The surface this antibody covers is a mix of helix, strand and loop, where aromatic and methionine side chains lie among charged ones. It belongs to a protein annotated as "RNA signal recognition particle 4.5S RNA".

Target sequence: MAYVDGFVLPVPKKNLDAYKRMARKAGKVWMEHGALDFKECAGDDLNIPGMLSFPKAMKLKPGETVLFSWITYKSRAHRDKVNKKVMADPRLSEGPNAMPFDPKRMMYGGFKTLVDLNPTRTK

The binder is an antibody Fv, with a heavy and a light variable domain.

Starting design: VH: EVQLVQSGAEVKKPGESLKISCKGSGYTFIFYRIGWVRQMPGKGLEWMGIIDLFFNIIRYSPSFQGQVTISADKSITTAYLQWSSLKASDTAMYYCARYLGLFGDSRMYWGQGTLVTVSS VL: DIVMTQTPLSSPVTLGQPASISCRSSQSLVGKDGNNYLSWLQQRPGQPPRLLIYKASNRASGVPDRFSGSGAGTDFTLKISRVEAEDVGVYYCMQSVEGSRTFGGGTKVEIK

Predicted complex (target, then binder):
């Protein structure tokens, strides 16, 4: 049963290039260790009238955008194995001197797939 | 400023349980790894294991697998090393050490050490 | 496990003279990114260890430039260009290339 790690975080727009470089490096490591998919998406159409919005929920400051990111795995067990290998990978032991975002404002968690409507994927 | 403060020295008898602590400050606790290192009297350094608090992953040295428990309480920024039943051979200095940042940082910061003495 | 072998076991040195410590690993310490994942630690008497060098040759913050690291693959060297009284202690190499760590046996530096 597929499993997803999800991330939502504010990023200063001026830091998007640095964030993208960091995310690309990290994503290659996850994919090499067996993750099925790795996505980093910047907010575009986030202000929908009458709804709680990502900018409001994240208390977005002027000049910031929201990143919506996820990593897909075959199962919870597969996710735990991949993350164990990624944690041990020295390529990720050397992060940037300064993070391009505030880690205290990042949301992260694991999600079980409830519905999967992609018939080309088996399991 | 980065600090790792370990709990005080312990004098215990064989068979007793023990849980020692390593409290971090000056950084976001969940974005780093905490490792534990043993130094027996007059001996070198031995890596015991590590906890990655962001992914909630624990990895033990084969020599220490099943001998100790590594854990953490994120709400008080504290990592733990725990024995269910101490042996005299567990008499040693125990250090915690950490890497900075989400992706890890090869720079290490060390706690002051916790002396554990196990004797009859 | 990757075995780390240090030589010499003891290095008595005249104050102001150089010291050189060797570390050999049973396997290459070159990571997938091409870097050498070898660190050097200093433990002064009665103190916790302190990071001196990471990735074979990079000095940690606050480490004097008399300390330098070199080497690649399986063979690494720590040099102290002029030993000072505060440099007395035990020096360890440590590998981290596969996430688990192993230490060398240590080299005691002392003033003759």
């Amino acid at each position: 049963m597929a499993y997803v790690d999800g991330f939502v975080l504010p990023v200063p727009k001026k830091n998007l290039d640095a964030y993208k470089r960091m995310a690309r490096k990290a994503g290659k490591v996850w994919m090499e260790h067996g993750a099925l998919d790795f996505k980093e998406c910047a907010g575009d159409d986030l202000n929908i009238p009458g709804m709680l919005s990502f900018p409001k929920a994240m208390k977005l400051k002027p000049g910031e955008t929201v990143l919506f990111s996820w990593i897909t795995y075959k199962s919870r067990a597969h996710r735990d194995k991949v993350n164990k290998k990624v944690m041990a990978d020295p390529r990720l032991s050397e992060g940037p001197n300064a993070m391009p975002f505030d880690p205290k404002r990042m949301m992260y968690g694991g999600f079980k797939t409830l519905v999967d409507l992609n018939p080309t994927r088996t399991k | 400023e980065v600090q790792l403060v370990q709990s005080g020295a312990e004098v215990k008898k064989p068979g007793e349980s023990l849980k020692i602590s390593c409290k971090g400050s000056g950084y976001t606790f969940i974005f780093y790894r905490i490792g534990w290192v043993r130094q027996m009297p007059g001996k070198g350094l031995e890596w015991m294991g590590i906890i990655d608090l962001f992914f909630n992953i624990i990895r033990y040295s084969p020599s220490f697998q099943g001998q100790v428990t590594i854990s953490a309480d994120k709400s008080i920024t504290t990592a733990y090393l725990q024995w269910s039943s101490l042996k005299a051979s567990d008499t040693a200095m125990y250090y915690c050490a950490r890497y900075l940042g989400l992706f890890g940082d090869s720079r290490m910061y060390w706690g002051q050490g916790t002396l554990v003495t196990v004797s009859s | 496990d990757i075995v780390m072998t240090q030589t010499p076991l003891s290095s008595p040195v005249t104050l102001g003279q150089p010291a050189s410590i060797s570390c050999r690993s049973s396997q290459s310490l070159v990571g997938k990114d091409g870097n050498n994942y070898l660190s050097w630690l200093q433990q002064r008497p009665g103190q916790p260890p302190r990071l001196l060098i990471y990735k074979a040759s990079n000095r940690a913050s606050g480490v004097p430039d008399r300390f330098s690291g070199s080497g690649a693959g399986t063979d690494f060297t720590l040099k102290i260009s002029r030993v000072e009284a505060e440099d007395v202690g035990v020096y360890y190499c440590m590998q981290s290339v596969e996430g688990s760590r192993t230490f060398g046996g240590g080299t005691k530096v002392e003033i003759k």

Residues are numbered sequentially along each chain, not by an antibody convention. Every structure and change in binding described here is computed rather than measured. Each candidate is made from, and compared with, the best design so far, called the parent sequence.

We begin with light S96T in CDR-L3, where the serine only grazes target Pro90. The mutation is predicted to strengthen binding greatly and joins the parent sequence. Light Thr96 hydrogen-bonds to target Glu94, and heavy Ser106 gains a hydrogen bond to target Asn97. Threonine keeps the hydroxyl and adds a methyl group, which may help hold it in a useful orientation.

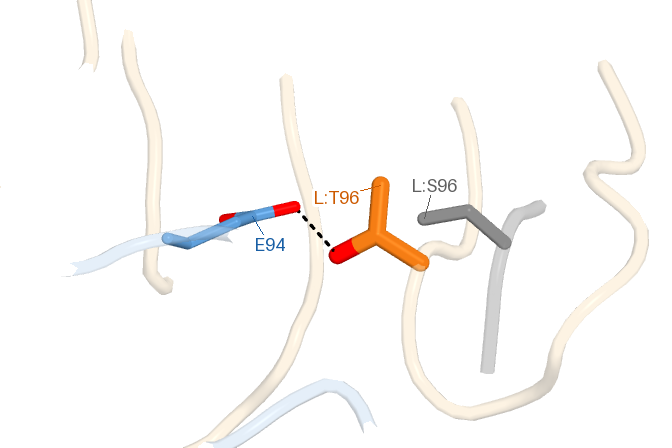
Light S96T beside target Glu94, with the old side chain gray, the new one orange and the target blue. The close-ups each come from a single predicted structure, whose polar contacts are dashed; the text goes by what most predictions agree on, which may be fewer bonds.

Light K32Y replaces a CDR-L1 lysine that forms a salt bridge with target Glu32 and rests against target Arg91, despite their like charges. This candidate is predicted to bind far more weakly, so the lysine stays. Its pose is too uncertain to read contacts from, but a neutral tyrosine cannot make the salt bridge, which is a plausible cost.

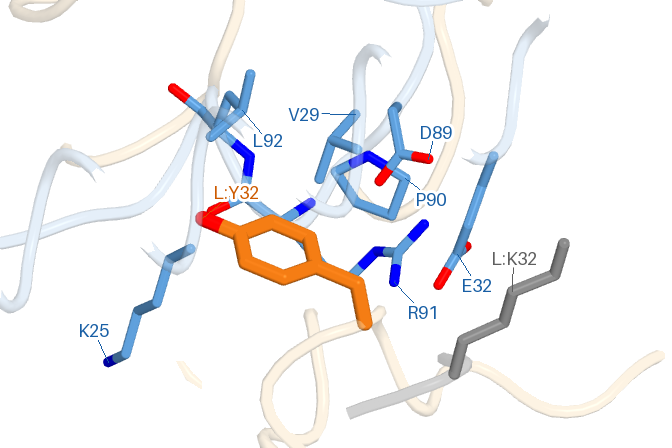
Light K32Y laid onto the parent's pose, near target Glu32, Pro90 and Arg91.

In CDR-H2, heavy F54V shrinks a phenylalanine lying against target Met106 and Tyr108. The result is a poorer predicted binder and is dropped. Valine still reaches Tyr108 but loses Met106, suggesting that it takes something as broad as the ring to span both.

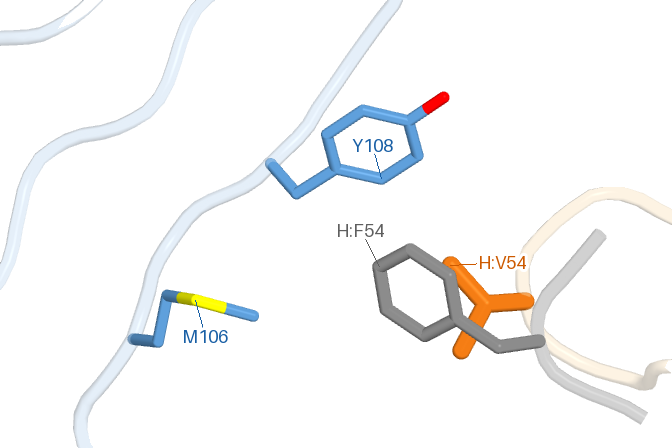
Heavy F54V with target Met106 and Tyr108.

Heavy T28W puts a large ring in CDR-H1, where the threonine just brushes target Lys104. It is predicted to weaken binding and is not kept. The tryptophan settles against target Met99 and Pro103, but heavy Phe31, Leu100 and Phe103 lose their respective contacts with target Lys104, Ser93 and Pro103. The new packing seems to come at the expense of the old.

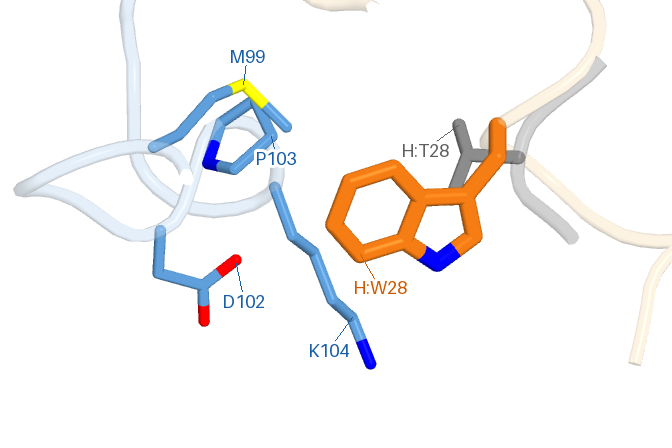
Heavy T28W with target Met99, Asp102, Pro103 and Lys104.

Heavy G104L gives a side chain to a CDR-H3 glycine that makes only faint contact with target Met99. The candidate is expected to be a weaker binder, and the parent sequence stands. Leucine merely skims target Asn97 and Met99, while neighbouring heavy Phe103 trades target Pro103 for Met22 and Met99. The added bulk may rearrange the loop for little return.

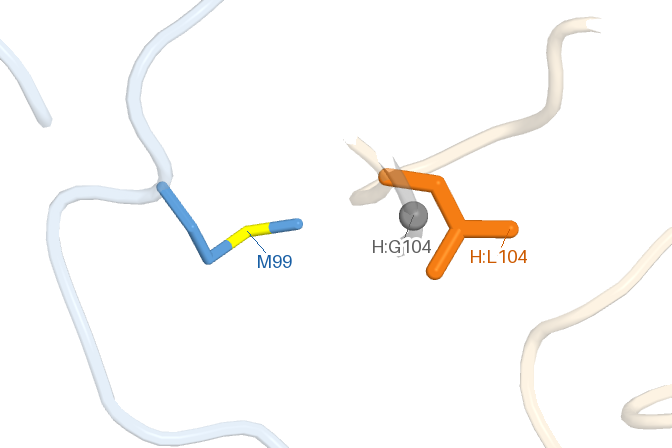
Heavy G104L beside target Met99.

Heavy F55Y adds a hydroxyl to the CDR-H2 ring that sits against target Trp30 and Asn83. Predicted binding weakens, so phenylalanine is retained. Tyrosine touches target Arg79, Asn83, Met87 and Tyr108 but leaves Trp30. The hydroxyl may favor a less suitable placement of the ring, even though it reaches more of the target.

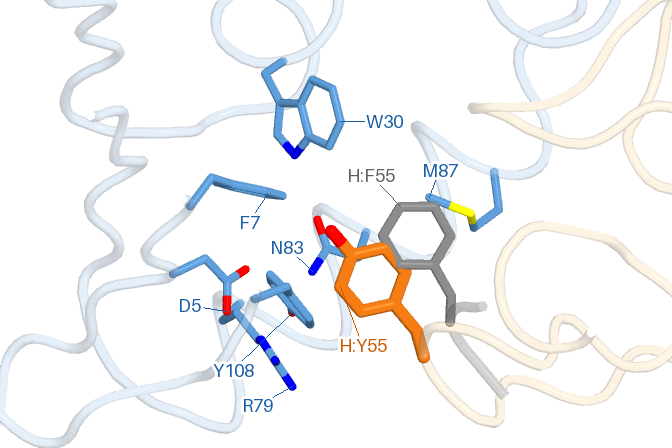
Heavy F55Y among target Trp30, Arg79, Asn83, Met87 and Tyr108.

In CDR-H3, heavy L100K changes a leucine that leans on target Ser93 and Glu94. This candidate is predicted to bind more tightly and becomes the parent sequence. The lysine hydrogen-bonds to the backbone of target Leu92 and lies along Ser93 and Gly95, while light Arg101 gains a salt bridge with target Glu94. A flexible chain ending in an amine probably suits this polar stretch better than a branched hydrocarbon.

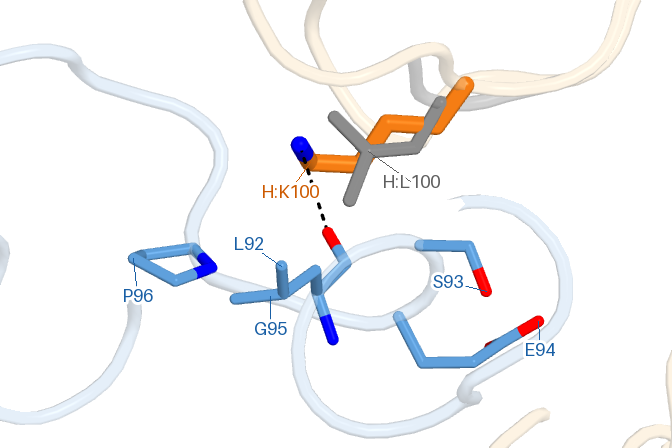
Heavy L100K along the target segment from Leu92 to Pro96.

The next candidate combines heavy R33L in CDR-H1 with heavy F103V in CDR-H3. The arginine presses on target Met87 and hydrogen-bonds to its backbone, and the phenylalanine nestles among target Phe101, Pro103 and Met106. Together they give a much poorer predicted binder, and neither is kept. No reliable pose emerges. Leucine's side chain cannot donate the hydrogen bond and valine offers less nonpolar surface, but either or both could be responsible.

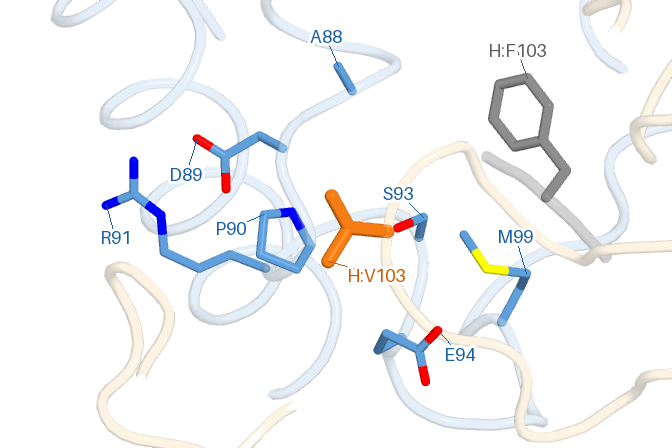
Heavy F103V laid onto the parent's pose, with target residues including Pro90, Glu94 and Met99.

Heavy G101Y arrives together with light K32E. The CDR-H3 glycine scarcely meets target Leu92, while the lysine pairs with target Glu32 and rests on Arg91. The combination is predicted to weaken binding sharply and is set aside. The tyrosine contacts target Val86 and Met87, and the new glutamate stays against Arg91, but the salt bridge is gone. That loss would fit the K32Y result, although the tyrosine may also contribute.

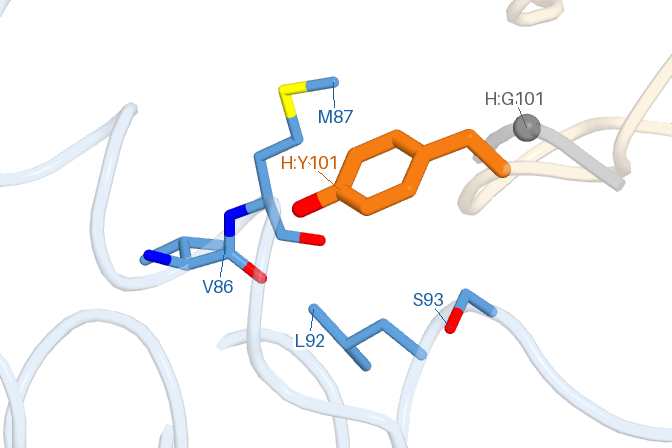
Heavy G101Y with target Val86, Met87, Leu92 and Ser93.

Heavy G104S places a small polar group on the CDR-H3 glycine, which now grazes target Pro96 and Asn97. This candidate is expected to be a far weaker binder and is not adopted. The serine hydrogen-bonds to target Glu94, but the antibody shifts, and heavy Arg33 and Asp52 no longer pack against target Met87. The lost packing may outweigh the new hydrogen bonding.

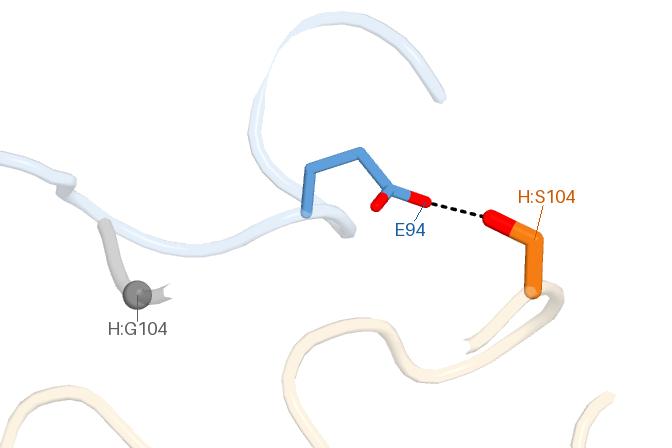
Heavy G104S beside target Glu94, with the parent laid onto the candidate's pose.

Heavy F55R is paired with heavy R107K. In the current parent, heavy Phe55 touches target Met87, and heavy Arg107 in CDR-H3 has no consistent target partner. The pair is predicted to bind much more weakly and is discarded. Heavy Lys107 also lacks a partner, while heavy Arg55 makes a salt bridge with target Asp5 and a hydrogen bond to Tyr108. However, it sits near the positive target Arg79, and heavy Arg33 loses its packing against Met87. Repulsion could play a part, but the mutations cannot be judged separately.

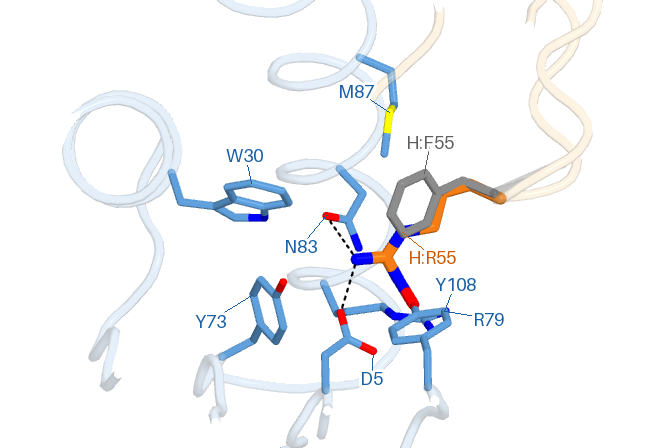
Heavy F55R with target Asp5, Arg79, Met87 and Tyr108.

Heavy I58D introduces a charge in CDR-H2, where the isoleucine hardly reaches target Lys84. Predicted binding is essentially unchanged, and the parent sequence remains. Aspartate is similarly peripheral and forms no salt bridge, so an opposite charge in the vicinity is apparently not enough.

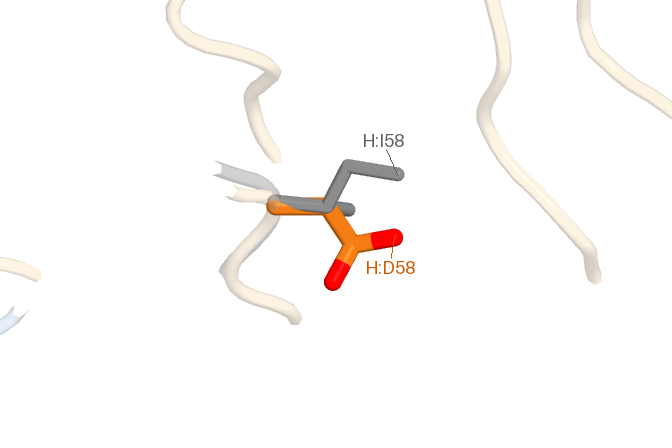
Heavy I58D, with no target residue close enough to be drawn.

Another candidate joins heavy G104S to heavy M108Q, both in CDR-H3. The glycine brushes target Pro96 and Asn97, and the methionine has no lasting contact with the target. This is a better predicted binder, and both mutations enter the parent sequence. The serine only skims target Met99 and the glutamine finds no steady partner, but heavy Arg59 now meets target Ala88 and heavy Phe103 reaches target Phe7. Since G104S alone fared so poorly in the same parent, the glutamine evidently matters alongside it, perhaps by altering the loop's shape. M108Q is not tested alone.

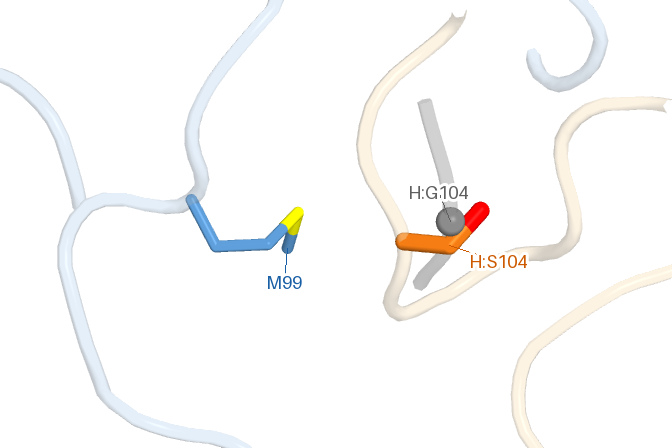
Heavy G104S beside target Met99.

Heavy L102M swaps a CDR-H3 leucine tucked against target Trp30 and Leu92. The candidate is predicted to bind about as tightly as before, so leucine stays. Methionine keeps the same partners, suggesting that either medium-sized nonpolar side chain fits.

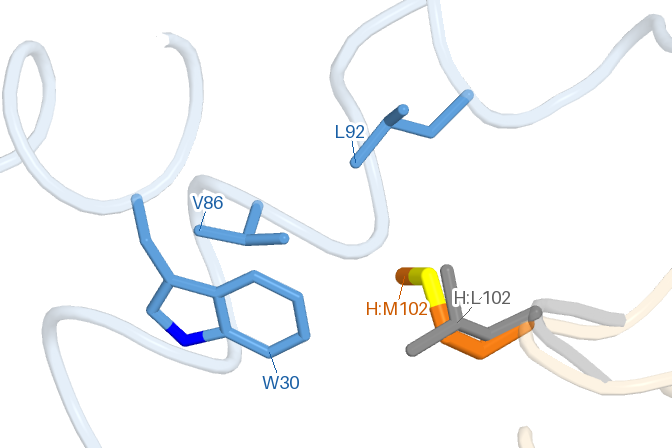
Heavy L102M with target Trp30, Val86 and Leu92.

Heavy F55W enlarges the CDR-H2 ring, which in this parent lies against target Trp30. Expected binding holds level, and the mutation is not carried forward. Tryptophan keeps Trp30 and adds target Asn83 and Tyr108. The contacts do not explain why the extra reach brings no gain.

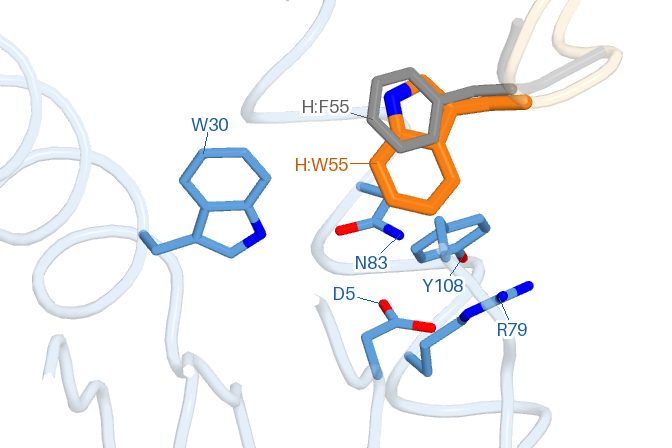
Heavy F55W with target Trp30, Asn83 and Tyr108.

The best design overall carries light S96T with heavy L100K, G104S and M108Q. It is predicted to bind far more tightly than the starting design, and its interface is modelled with confidence.

Final design: VH: EVQLVQSGAEVKKPGESLKISCKGSGYTFIFYRIGWVRQMPGKGLEWMGIIDLFFNIIRYSPSFQGQVTISADKSITTAYLQWSSLKASDTAMYYCARYKGLFSDSRQYWGQGTLVTVSS VL: DIVMTQTPLSSPVTLGQPASISCRSSQSLVGKDGNNYLSWLQQRPGQPPRLLIYKASNRASGVPDRFSGSGAGTDFTLKISRVEAEDVGVYYCMQTVEGSRTFGGGTKVEIK

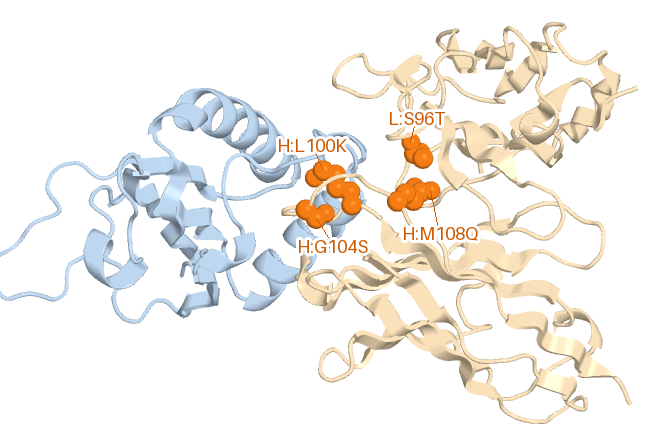
The final complex, with the target pale blue, the binder pale orange and the side chains that differ from the start as orange spheres.

On this target, the predictions favor nonpolar side chains over the aromatic and methionine-rich surface: heavy Phe54 on target Met106 and Tyr108, and heavy Phe103 among target Phe7, Phe101, Pro103 and Met106. Target Trp30 accepts phenylalanine or tryptophan at heavy 55, and leucine or methionine at heavy 102.

Around that patch, they favor light Lys32 paired with target Glu32, and the best design retains heavy Arg33 on target Met87. Near target Glu94, they prefer lysine at heavy 100 and threonine at light 96, although the hydrogen bonds these first made are absent from the final model. Serine at heavy 104 is favored only in company with glutamine at heavy 108.

The predictions argue against removing the positive charge at light 32, shrinking heavy 54, placing tyrosine at heavy 55, or adding bulk at heavy 28 or 104. A new contact often fails to pay here when established packing is lost along the way.